# Minibinder against a Clostridioides difficile SH3 domain-containing protein

Target sequence: MEKKNYIGNIRTNGLSLELRNDRTLESKIITTIPDGFKVEVCYNVGKWARVNIDKNEKRYSGYVYNQYIEEYLGL

Starting binder: LNPLLRRLQAYLIITMQIASAVIAALKAAKAAGGGGSKKEEKELKEILKTLSRIIEQLDEIIDEMRRRMRQ

A model of the two together, with the target as the first chain:
């Protein structure tokens, strides 16, 4: 009952999405997320999602606009 | 509506990426310490201001379109 994270994919039609360390455009860019990448969504605050990703054998956490995340429903 | 919404969302990503590059350039100009960089700093600030307005307008249009699609 406590599991609130869900899996989704970045959908940007070929563009990379910036992963930021806070919920502002002025905050530091941690890394970029390629289109189609799997993300684990921890929570949403307004237009921002806190996400975890694995890229190049490293795990990153930060914020992206949640409009670019397509939730994976298992079908 | 879906093609237009997708285009506006792509434009928003591109605009945000350009703004991020301008912010990085502005930080670099400030770190260079004044010399001939004050003109560059002013131009970058003006560009960033314009980009911020565009981002706000795109964000608002996209929000309205998404709201209408959820009814």
């Amino acid at each position: 009952m406590e599991k609130k994270n869900y899996i989704g994919n970045i959908r940007t039609n070929g563009l990379s999405l910036e992963l930021r360390n806070d919920r502002t455009l002025e905050s530091k860019i941690i890394t970029t997320i390629p289109d189609g990448f799997k993300v684990e969504v921890c929570y949403n605050v307004g237009k921002w999602a806190r996400v975890n990703i694995d890229k190049n054998e490293k795990r990153y956490s930060g914020y992206v606009y949640n409009q670019y995340i397509e939730e994976y429903l298992g079908l | 509506l879906n093609p237009l919404l997708r285009r506006l969302q792509a434009y928003l990503i591109i605009t945000m990426q350009i703004a991020s590059a301008v912010i990085a350039a502005l930080k670099a100009a400030k770190a260079a310490g004044g010399g001939g960089s004050k003109k560059e700093e002013k131009e970058l600030k003006e560009i960033l201001k314009t980009l911020s307005r565009i981002i706000e307008q795109l964000d608002e249009i996209i929000d309205e379109m998404r709201r209408r699609m959820r009814q």

All structures and effects described here were computed with a prediction model, and real binding may differ.

## The contact faces of both helices

The first mutant was L12F/S20K. In binder helix 1, Leu12 lay against target Tyr65, and Ser20 hydrogen-bonded to target Glu18 and Arg20. It was predicted to bind far worse, with no reliable placement. Phenylalanine may have crowded the tyrosine, or lysine may have been repelled by the arginine.

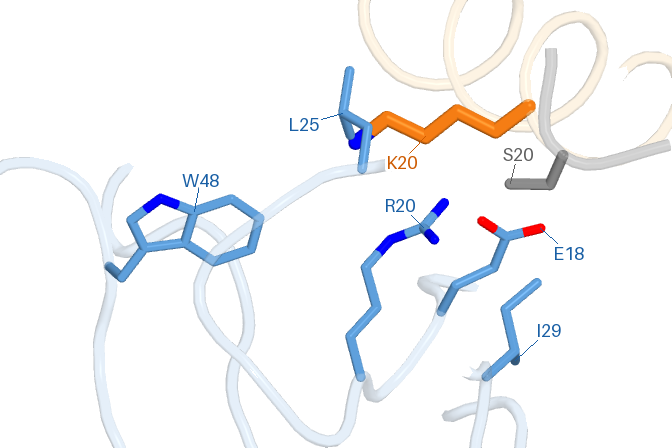
S20K overlaid on the parent pose near target Glu18 and Arg20, with the old side chain gray, the new one orange and target residues blue. Each close-up shows one of several predicted models, with close polar atoms joined by dashes; the description keeps to bonds found in a majority of the models.

I13F/Q17N replaced Ile13, nestled among target Thr12, Leu15, Leu17 and Tyr68, and Gln17, hydrogen-bonded to the target's Ser16 backbone. This was likely a poorer binder than the parent sequence, and its pose was uncertain. The ring may have fitted badly, or the shorter amide fallen out of reach.

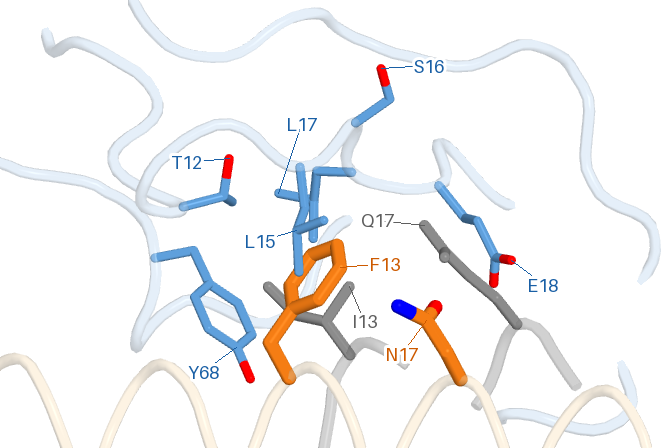
I13F/Q17N beside target Leu15, Ser16, Leu17 and Tyr68.

In A10I/D59Y, Ala10 had grazed target Leu15, and helix 2's Asp59 had formed a salt bridge with target Lys47. The model expected binding to fall and could not place the mutant securely. Losing the charge pair was one plausible cause.

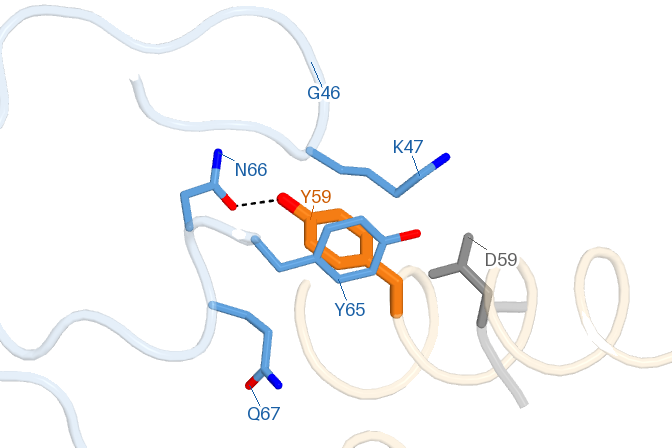
D59Y near target Lys47 and Tyr65.

L12F/I13Y/D59A/D63E altered the hydrophobic Leu12 and Ile13 contacts and both aspartates paired with target Lys47. Predicted binding was much worse. With no dependable pose, the effect of the added rings could not be separated from that of the altered acids.

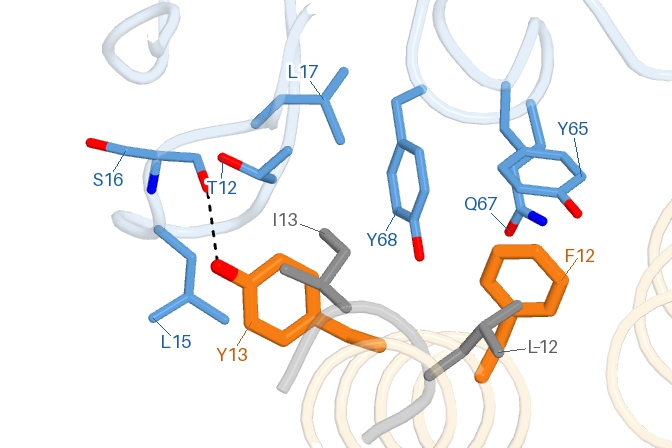
I13Y and L12F near target Leu15, Tyr65 and Tyr68.

I62E changed a helix 2 isoleucine that only brushed target Gln67. The mutant was likely far poorer than the parent sequence and had no well-defined pose. So light a contact did not explain this; perhaps Ile62 helped hold the binder's helices together, a role ill suited to a charge.

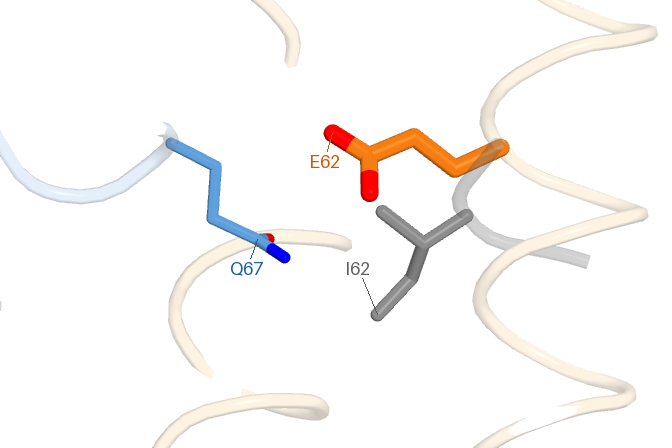
I62E overlaid on the parent pose beside target Gln67.

## The edge near target Glu26

A19M/K27R changed two helix 1 residues: Ala19 had no lasting target contact, and Lys27 skimmed target Glu26. The model expected binding to rise. Met19 reached Glu26 while Arg27 stayed peripheral, so the longer methionine may have extended the contact surface, though neither replacement was tested alone. The mutant became the parent sequence.

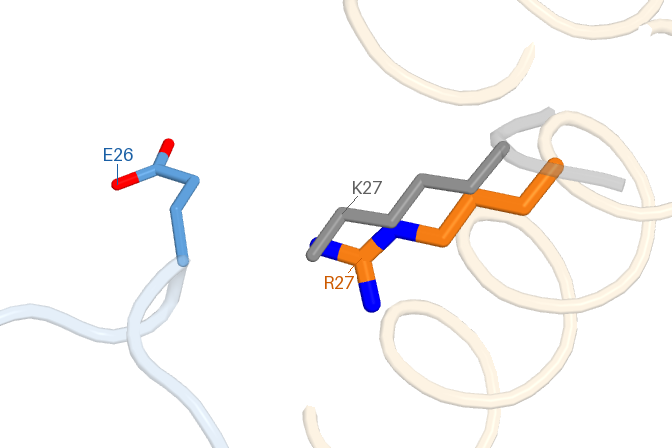
K27R beside target Glu26.

## Helix 1 and the target's hydrophobic surface

L12Y/M16Y put tyrosines in place of Leu12, against target Tyr65, and Met16, against target Leu25. It was predicted to bind far worse and found no convincing pose. The rings may have been too bulky for this close-fitting face.

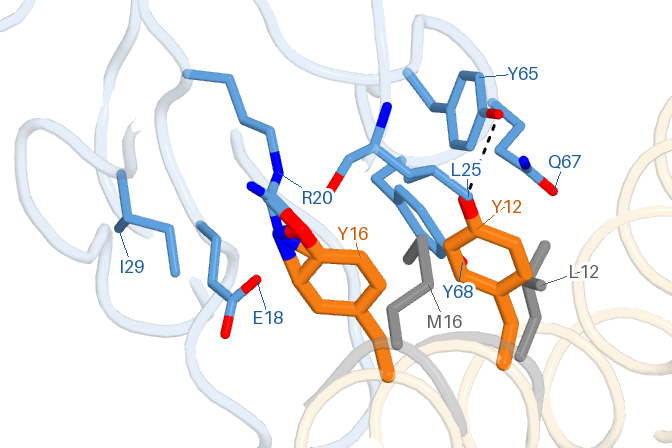
M16Y and L12Y near target Leu25 and Tyr65.

I13Y/M16Y combined the same Met16 replacement with one at Ile13, in the hollow around target Leu15 and Tyr68. This was likely a much poorer binder, again with uncertain placement. Crowding was plausible, although Tyr16 alone could have accounted for both double-tyrosine results.

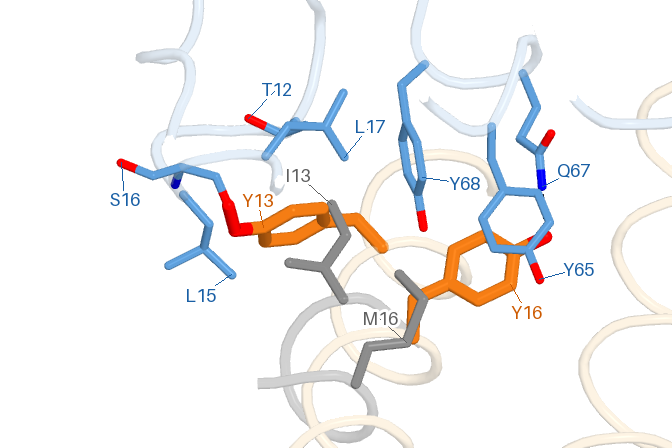
I13Y/M16Y near target Leu15, Leu17, Tyr65 and Tyr68.

Q9L/A10M replaced Gln9, hydrogen-bonded to target Gln67 and Tyr68, and Ala10, at the rim by target Leu15. Binding was expected to fall. Leu9 kept the backbone bond to Tyr68 and reached target Leu73, and Met10 met target Asn13. However, the hydrogen bond to Gln67 vanished, as did binder Arg66's contact with it, and the added hydrophobic surface apparently did not compensate.

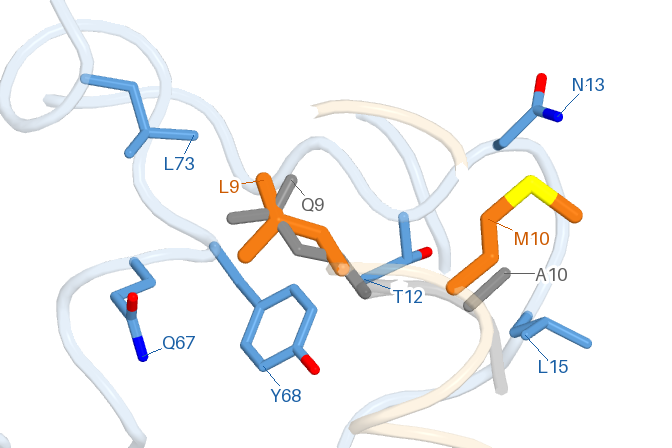
Q9L/A10M near target Asn13, Gln67, Tyr68 and Leu73.

## The polar patch from target Ser16 to Glu26

Q17K replaced the glutamine bonded to the target's Ser16 backbone. The mutant was predicted to bind better. Lys17 kept that bond and added another to Ser16, while binder Arg27 gained one to the target's Glu26 backbone. A long, positive hydrogen-bond donor probably suited this spot near the acidic target Glu18. Q17K was carried forward.

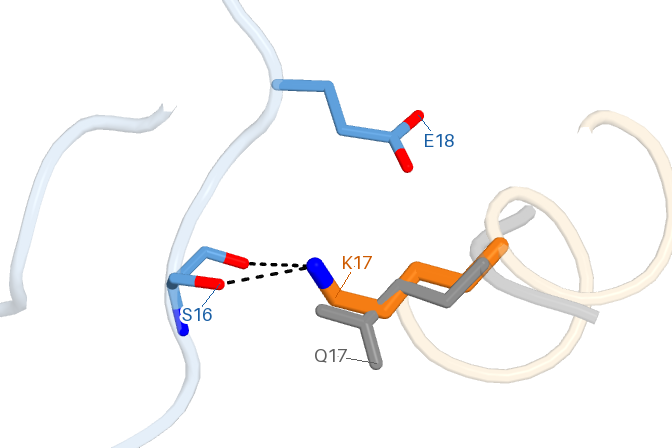
Q17K beside target Ser16 and Glu18.

S20H/I55V changed Ser20, bonded to target Glu18 and Arg20, and helix 2's Ile55, resting against target Leu25. It was likely on par with the parent sequence and was not kept. His20 traded serine's bonds for contact with target Ile29, and Val55 still reached Leu25. Binder Lys17 formed a salt bridge with Glu18, perhaps offsetting the losses, which included Arg27's bond.

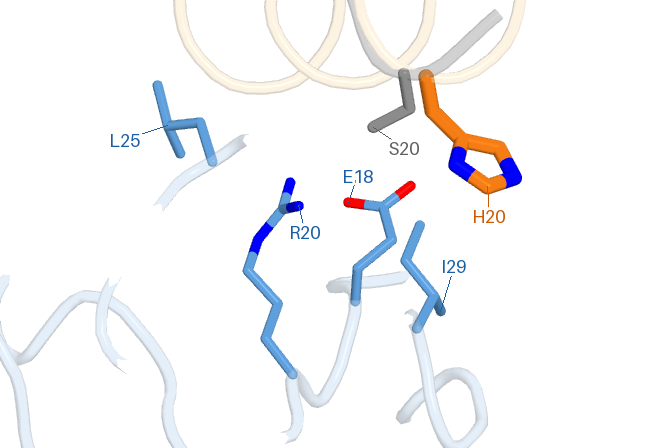
S20H near target Glu18, Arg20 and Ile29.

G34S/S52R altered Gly34 in the binder's loop and Ser52 in helix 2, neither in regular contact with the target. The model expected binding to rise. Ser34 stayed clear, but Arg52 formed a salt bridge with target Glu26, the likelier source of the gain. Binder Asp59 also acquired a hydrogen bond to target Tyr65, while Arg27 lost its bond to Glu26. Both replacements entered the parent sequence.

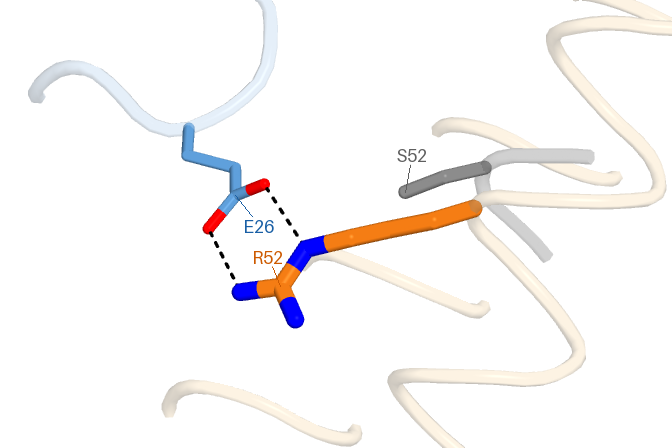
S52R beside target Glu26.

## Around target Leu15 and Tyr68

In P3H/A10T, Pro3 had been away from the target and Ala10 had lightly touched target Leu15. Predicted binding was about the same, so the parent sequence stayed. His3 made no lasting contact and Thr10 merely skimmed target Asn13 and Leu15, probably too little to matter.

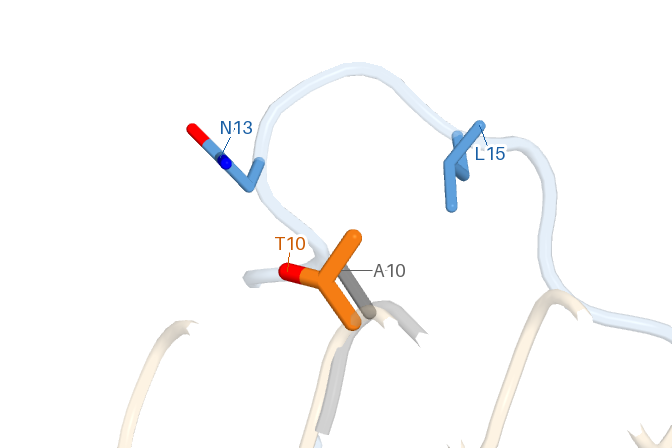
A10T near target Asn13 and Leu15.

I13L/I18A replaced Ile13 in the target's hollow and Ile18, which lay off the interface. This mutant was likely level with the parent sequence and was set aside. Leu13 kept the same neighbors, suggesting that a similarly sized aliphatic side chain fitted equally well.

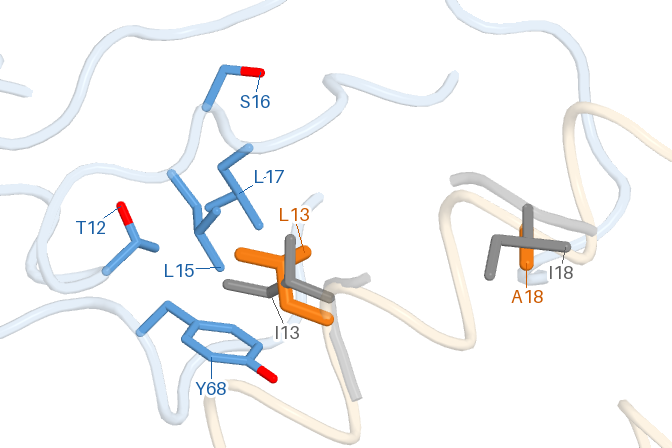
I13L/I18A, with target Thr12, Leu15, Leu17 and Tyr68.

A10T/I13L/S20T/E40R changed Ala10 at the rim, Ile13 in the hollow, Ser20 by target Glu18 and Arg20, and the noncontacting Glu40 in helix 2. Binding was expected to rise. Thr20 kept the Arg20 bond and added contact with target Ile29, while binder Lys17 paired with Glu18; Arg40 stayed off the target. A10T and I13L had each appeared in neutral mutants, which pointed toward Thr20 without isolating it. All four were carried forward.

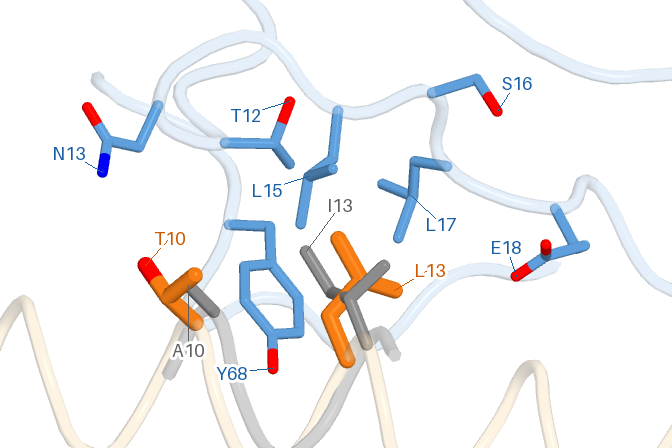
I13L and A10T near target Asn13, Leu15, Leu17 and Tyr68.

L12I/I62V replaced Leu12, against target Tyr65, and Ile62, just touching target Gln67. It was predicted to bind worse. Ile12 left Tyr65 and only grazed target Gln67 and Tyr68, while Val62 remained marginal. Binder Gln9 lost its hydrogen bond to Gln67, and binder Arg66 its contact there. The branching of the new side chains may have disturbed the local fit.

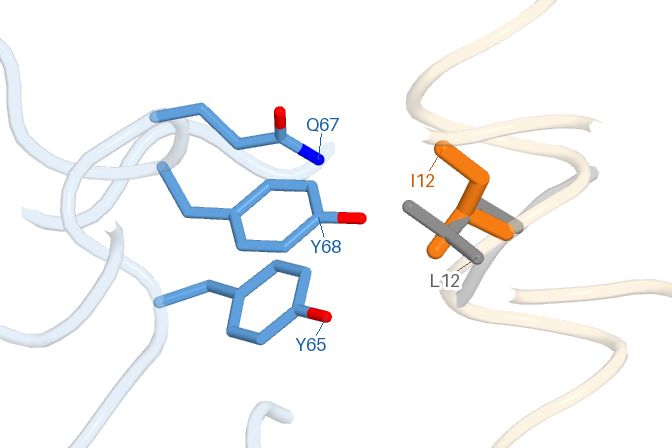
L12I near target Tyr65, Gln67 and Tyr68.

## The whole interface

The best design carried A10T/I13L/Q17K/A19M/S20T/K27R/G34S/S52R/E40R. It had a confidently modelled interface and was predicted to bind far better than the starting binder.

Final sequence: LNPLLRRLQTYLLITMKIMTAVIAALRAAKAAGSGGSKKREKELKEILKTLRRIIEQLDEIIDEMRRRMRQ

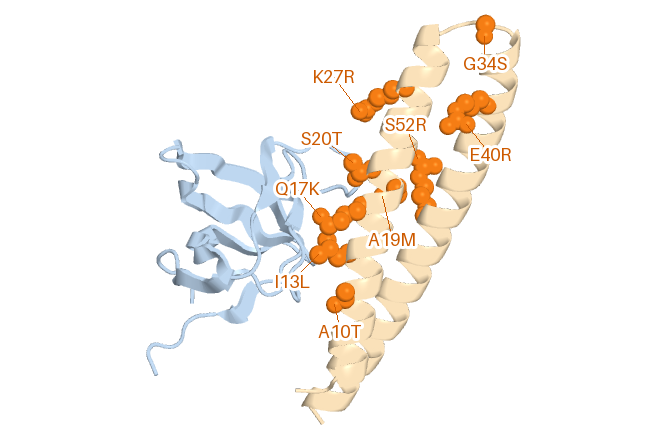
The final complex, with the target pale blue, the binder pale orange and side chains that differ from the start as orange spheres.

The predictions favored a nonaromatic hydrophobic core on the binder: leucine at 12 against target Tyr65, leucine or isoleucine at 13 in the Leu15/Tyr68 hollow, Ile14 against Leu15, and Met16, Met19 and isoleucine or valine at 55 around Leu25.

Around that core they favored polar partners: binder Gln9 for target Gln67, Lys17 for Ser16 and Glu18, a small hydroxyl residue at 20 for Arg20, Arg52 for Glu26, and Asp59 and Asp63 for Lys47.

They argued against aromatic rings at binder positions 12, 13 and 16, large hydrophobic residues at 10, lysine at 20 and loss of the acid at 59, though these were only tested alongside other replacements. Glutamate at 62 was strongly disfavored on its own.